The starting design is an 86-residue minibinder that rests its first and fourth helices and its C-terminal tail against the target, a Swiss Army Knife 2H phosphoesterase domain-containing protein from Legionella.

Target: MDKFEKIILTELAGERVLQVTSKLAAEGVIQQRDNFCYLKINDDYIHHTHPFLNEYGVIEKPAYFIPPDDVGAHISIIYPEEDNVPQTIVGQIHSFSICGLLKAQYGSREYFALAVSSPSLTAFRQTHHLAEKPTFKGQEIFFHITIGVRDCFENTINTPSRK

Starting design: MLTKYEIYDKLNEAAMAMLRLEKRYKKGEVSREETRKEIKEIIEALGIMPEKVKKEIYSNFDDLEEVFRIFFRYIKKEFKKLKIYV

Here is the predicted structure of the unmutated complex.
């Protein structure tokens, strides 16, 4: 019996979005929250790219900017389902590059993400005895920056009540 | 006690089931009575919906379009509360 929905990936035309990111520093700092290990990056990776998603419909920014859970823009490194990571790793600096724009559907949720390559984050995971790629909901995924979120049922919510 | 990740998965499963049901209902592939039965089953299988929300849904059972809207508004609100990092 499958425990998790399958992640369905669709490649999107990302040329303009990727061009915007070329002006941003391609570095971040390892942080940890709630057993989630991530690379904190410039919030402009979301703020400057999100408007270009308008051609795909009405898409919200991820809810990463509301205190107290305001992690901001980030690259997911180790998900809580994978392992516990000691706090002593907080503060390491890692670099990365942007490879494309993707849509990832997981159940009723759609995530719009920049695909990321980072040999040093791959090595970091291997140092902690983890696979090269992160695992989300039992499935290997590549490193990414989530820049947009949509629910598949949004049209139903917005249909006017007839009576 | 359910973790936020388990709650996320339960919400997704219920939302997918309701989306499939809504599609069948709009295509006329299920009767109104069968639709009501399946809605109750989805809500029961989800198991975490507050009584206040169930009451709102069931008081509107004569208007299935409104029921779908109430249900999905509940799901969206719960996803926002969970703050699952992806």

All structures and binding outcomes here are predictions from modeling, not measurements. Each step makes substitutions in the template, the best binder so far.

## Step 1: D9N, N12L, R69L, R73K

Problem: D9 pairs with target K137, N12 hydrogen-bonds to target S108, and R69 and R73 lie against target T156 and I157, respectively. What do these substitutions do to the complex's predicted strength?

Solution: They weaken it greatly, and the template stays. No reliable pose emerges, so lost polar bonds are only a possible cause.

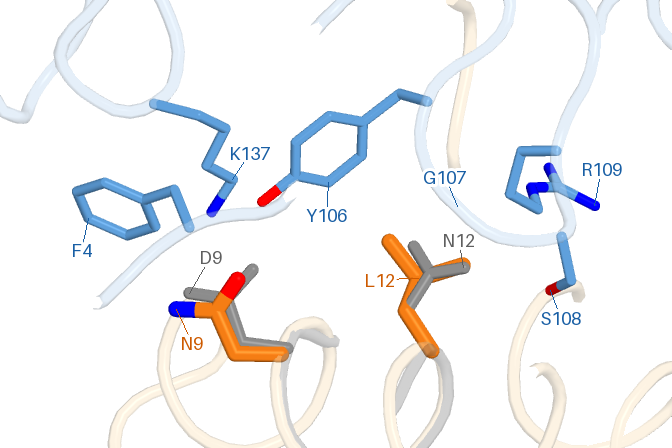
N12L and D9N, overlaid on the earlier pose near target S108 and K137, with old side chains gray, new ones orange and target residues blue. Each close-up shows one of several predicted models, with close polar atoms joined by dashes; a bond that most other predictions lack is treated as absent in the text.

## Step 2: K10R, K55E, S59G, I75V

Problem: Only I75 has a steady contact, with target F153. Does this variant have better predicted affinity than the template?

Solution: No, about equal, so the template stays. V75 still reaches target F153, and the others remain off the interface.

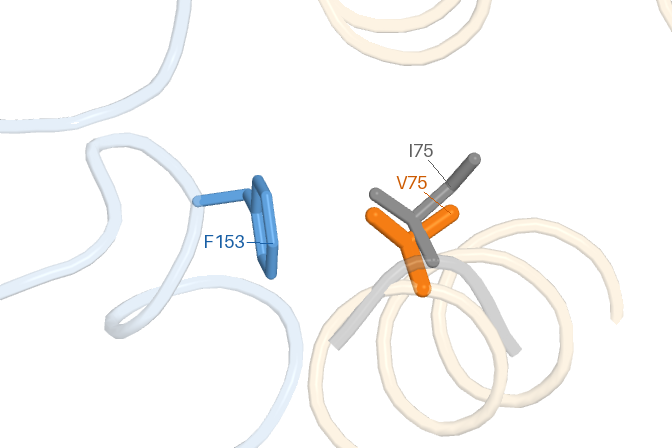
I75V beside target F153.

## Step 3: Y8Q, R69F, F79L, I84A

Problem: Y8 and F79 both lean on target R109, R69 meets target T156 and S161, and I84 grazes target Y64. Would these substitutions make modeled binding worse or better?

Solution: Much worse, and they are dropped. The pose is uncertain, though removing aromatic rings beside target R109 may contribute.

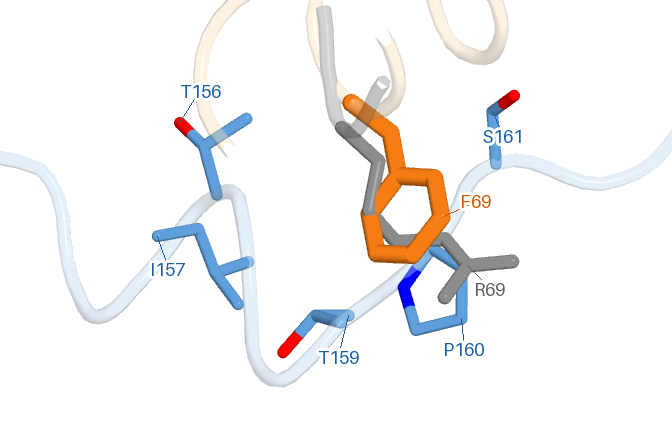
R69F near target T156 and S161.

## Step 4: R20S, I75V, Y85P, V86I

Problem: R20 has no steady partner, I75 touches target F153, Y85 covers target F36 and V71, and V86 sits against target Y111 and F136. Is the variant a worse binder in the model?

Solution: No, it binds better and becomes the template. V75 keeps its contact, P85 retains target F36, and I86 retains both aromatic partners. Proline may stiffen the tail and isoleucine fill more space, but neither is tested alone.

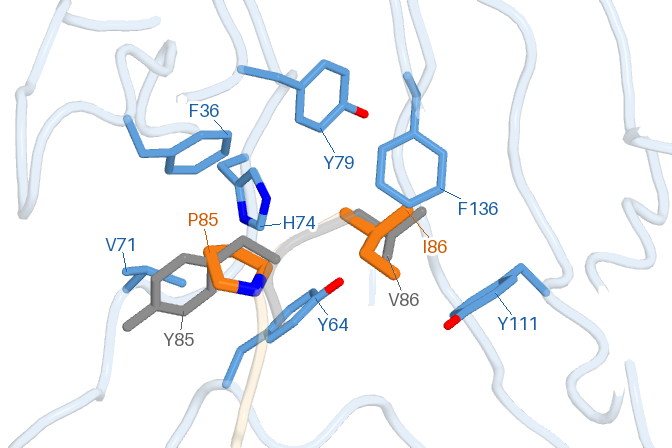
V86I and Y85P near target F36, Y111 and F136.

## Step 5: F79W, K80E

Problem: F79 contacts target R109 and F153, and K80 forms a salt bridge with target E60. Following these substitutions, how does predicted binding compare with the template's?

Solution: It is far worse, and the template stays. W79 loses target F153, as do binder A15 and K76, while E80 puts negative charge beside target E60. Disturbed packing and repulsion are both plausible causes.

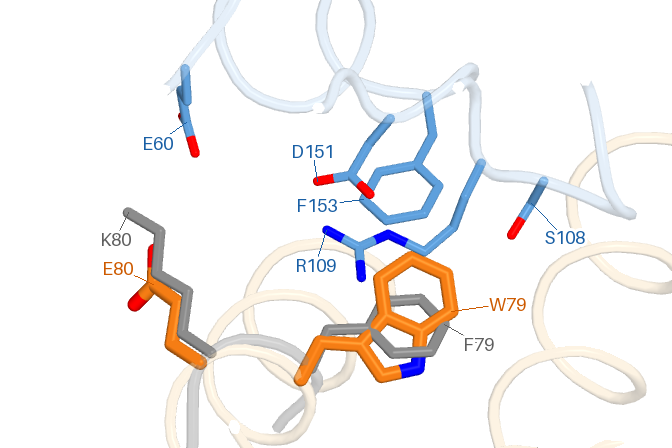
F79W and K80E near target E60, R109 and F153.

## Step 6: R73D, P85E

Problem: R73 rests on target I157, and P85 on target F36. Is modeled binding impaired?

Solution: Yes, severely, so neither is kept. D73 only brushes target I157, and E85 leaves target F36 to hydrogen-bond with target Y64 and H74. Carboxylates probably replace this nonpolar packing poorly.

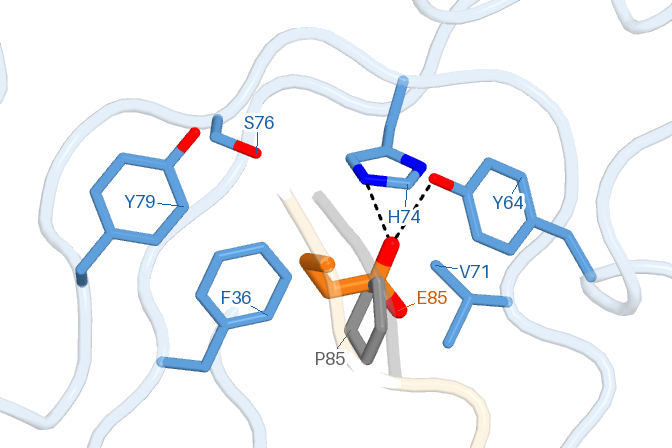
P85E near target F36, Y64 and H74.

## Step 7: D9G, F72V, R73K, F79M

Problem: D9 pairs with target K137, while F72, R73 and F79 together cover target F153, T156, I157 and R109. What happens to the complex's predicted strength?

Solution: It falls sharply, and the template stays. G9 loses the salt bridge, V72 keeps only target F153, and K73 and M79 make little or no contact. The fourth helix's packing surface seems to erode.

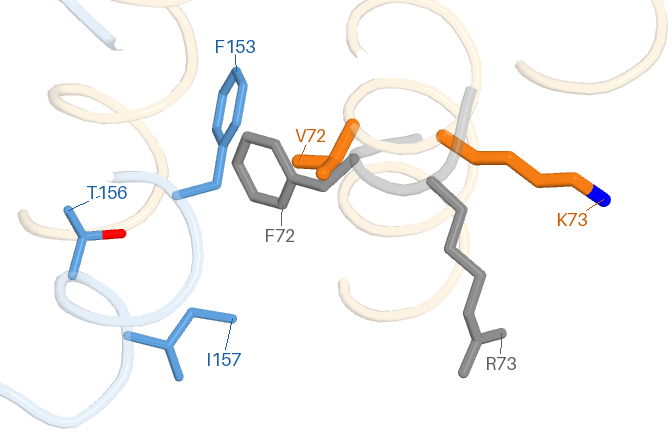
F72V and R73K near target F153, T156 and I157.

## Step 8: E22R, K76G, K83R, I86T

Problem: E22 hydrogen-bonds to target T156, K76 pairs with target E60, D151 and E154, K83 pairs with target D69, and I86 touches target Y111 and F136. Does predicted affinity improve?

Solution: No, it is far poorer, and the variant is dropped. R22 loses the hydrogen bond, and G76 and R83 lose the salt bridges. T86 adds hydrogen bonds but gives up target F136. Leaving the acidic cluster without its lysine is probably costly.

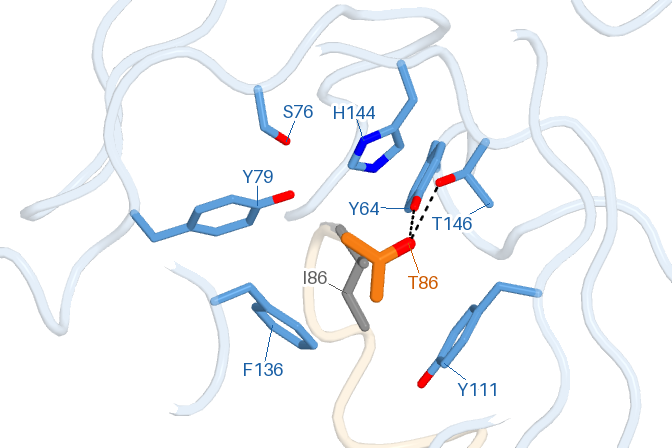
I86T near target Y64, Y111, F136 and T146.

## Step 9: D9N, K76Y

Problem: D9 pairs with target K137, and K76 with the target's acidic cluster. Would these substitutions make computed binding worse or better?

Solution: Far worse, so the template stays. N9 makes only glancing contacts, and Y76 hydrogen-bonds to target E60 but loses target D151, E154 and F153. A neutral ring seems a poor replacement for a positive charge here, though D9N may share the cost.

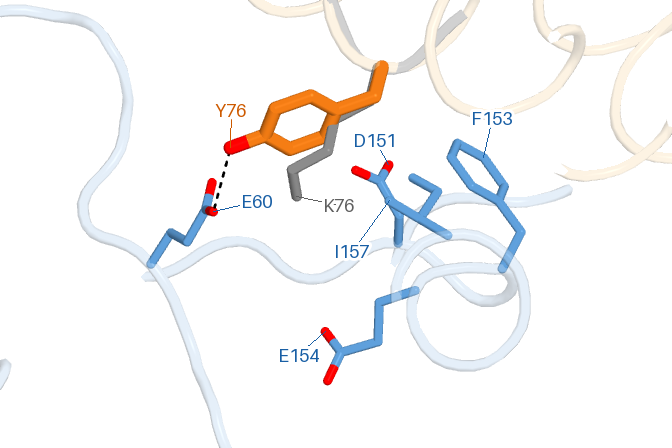
K76Y near target E60, D151 and E154.

## Step 10: Y8F, N12D

Problem: Y8 touches target Y106, R109 and K137 and hydrogen-bonds to target Y111, while N12 hydrogen-bonds to target S108. Is the variant predicted to bind worse?

Solution: No, it binds better and becomes the template. F8 keeps only target R109, while D12 preserves the bonds to target S108 and adds contact with target G107. Aspartate may accept those bonds more strongly, but the contacts do not clearly explain the gain.

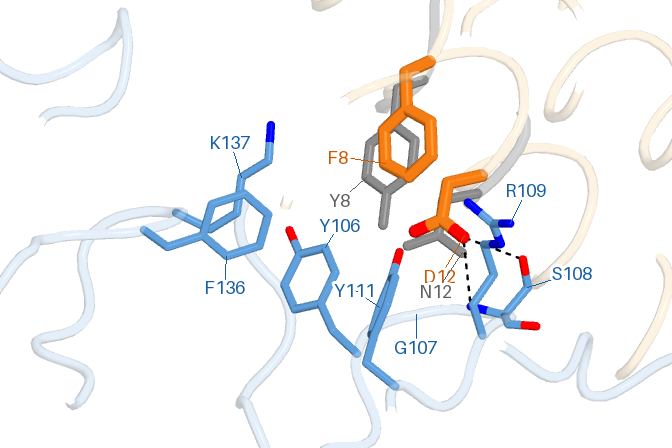
N12D and Y8F near target G107, S108 and R109.

## Step 11: L19N, R69K, F72L, K83A

Problem: L19 and F72 flank target F153, and R69 and K83 hydrogen-bond to the target backbone, at T159 and from I66 to P68, respectively. How does modeled binding compare with the template's?

Solution: It is much worse, and the template stays. N19 scarcely reaches target F153, L72 loses target T156, and K69 and A83 lose the backbone bonds. Thinner hydrophobic cover probably contributes.

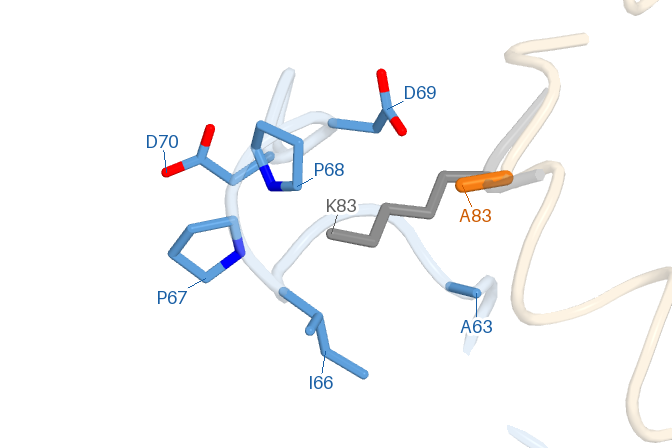
K83A near target A63, I66, P67 and P68.

## Step 12: A15V, I86V

Problem: A15 touches target F153, and I86 sits against target Y111 and F136. Is predicted binding impaired?

Solution: Yes, heavily, so both are dropped. V86 keeps its aromatic partners but loses a backbone bond to target Y79. V15 adds contact with target S108, while binder L19 loses target C152, suggesting that the branched side chain crowds a tight spot.

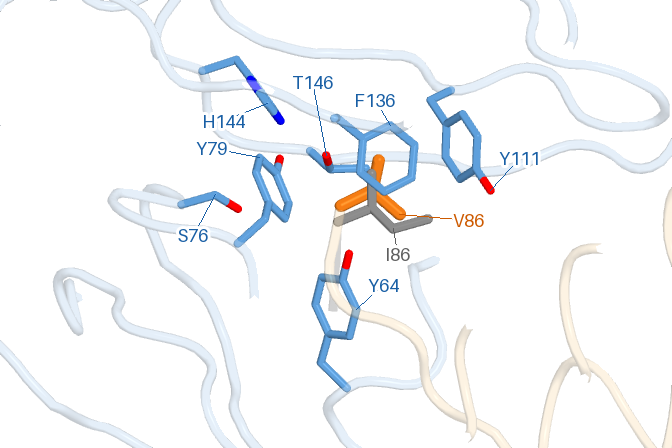
I86V near target Y79, Y111 and F136.

## Step 13: K4T, E22K, K83I, I84V

Problem: K4 pairs with target D34, E22 hydrogen-bonds to target T156, K83 bonds to the target backbone from I66 to P68, and I84 grazes target Y64. What happens to the complex's modeled strength?

Solution: It drops steeply, and the template stays. K22 and V84 keep their contacts, but T4 disengages and I83 instead leans on target D69 and V71. Losing these lysines beside acidic target loops may be responsible.

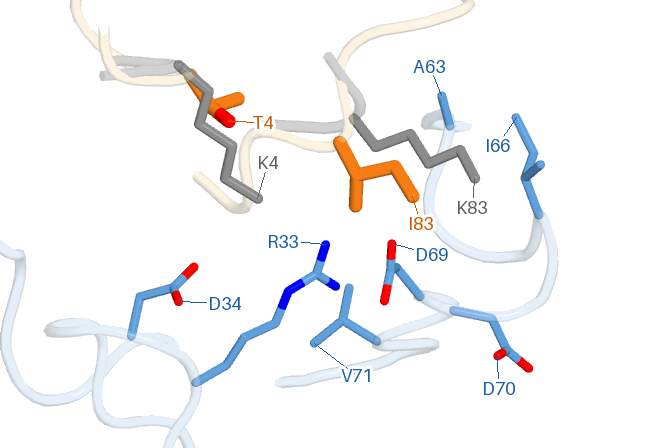
K83I and K4T near target D34, I66, D69 and V71.

## Step 14: M1G, K40R, R73L, I86V

Problem: M1 and K40 have no steady partners, R73 touches target I157, and I86 touches target Y111 and F136. Does predicted affinity improve?

Solution: No, it is about equal, and the template stays. L73 and V86 preserve the contacts, so position 73 apparently needs no charge. Because I86V is tolerated here, A15V becomes the likelier cause in step 12.

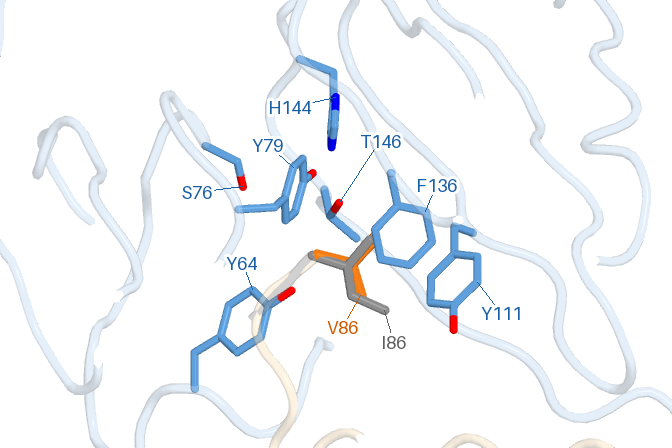
I86V beside target Y111 and F136.

## Step 15: D9Y, E13N, K23D, I57V

Problem: D9 pairs with target K137, and the others have no steady partners. Would these substitutions make modeled binding worse or better?

Solution: Better, and this becomes the template. Y9 lies against target F136 and K137 and hydrogen-bonds to target E81, N13 hydrogen-bonds to target K137, and D23 and V57 stay off the interface. Unlike the earlier asparagine and glycine, tyrosine may repay the lost salt bridge with broad packing, though its effect is not isolated.

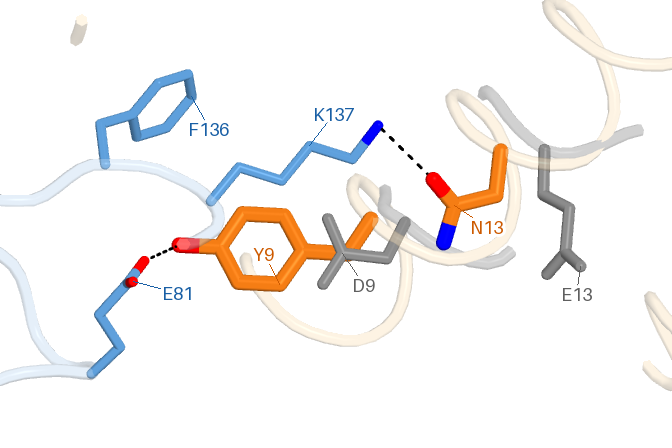
D9Y and E13N near target E81, F136 and K137.

## What the target wants

The best design combines steps 4, 10 and 15. It has a confidently modeled interface and is predicted to bind far better than the start.

Final design: MLTKYEIFYKLDNAAMAMLSLEDRYKKGEVSREETRKEIKEIIEALGIMPEKVKKEVYSNFDDLEEVFRIFFRYVKKEFKKLKIPI

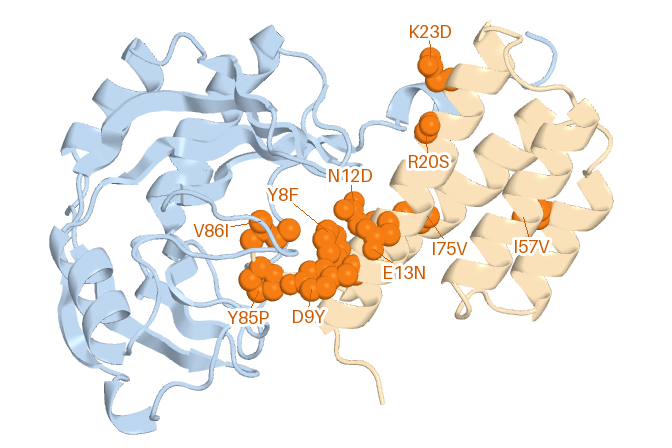
The final complex, with the target pale blue, the binder pale orange and side chains changed from the start as orange spheres.

Since substitutions came in groups, preferences at single positions are inferences. The predictions favor hydrophobic cover around target F153 and I157: a small A15, L19, F72, F79, valine or isoleucine at 75, and arginine or leucine at 73. They favor a positive K76 facing target E60, D151 and E154.

On the first helix, they favor aromatic F8 and Y9 near target F136, with D12 and N13 supplying polar bonds around target S108 and K137. In the tail, they favor P85 on target F36, and isoleucine or valine at 86, its side chain against target Y111 and F136 and its backbone bonded to target S76, Y79 and H144.

The predictions argue against extra bulk at binder positions 15 and 79, smaller side chains at 19, 72 and 79, acids at 73, 80 and 85, and removing the charge at 76.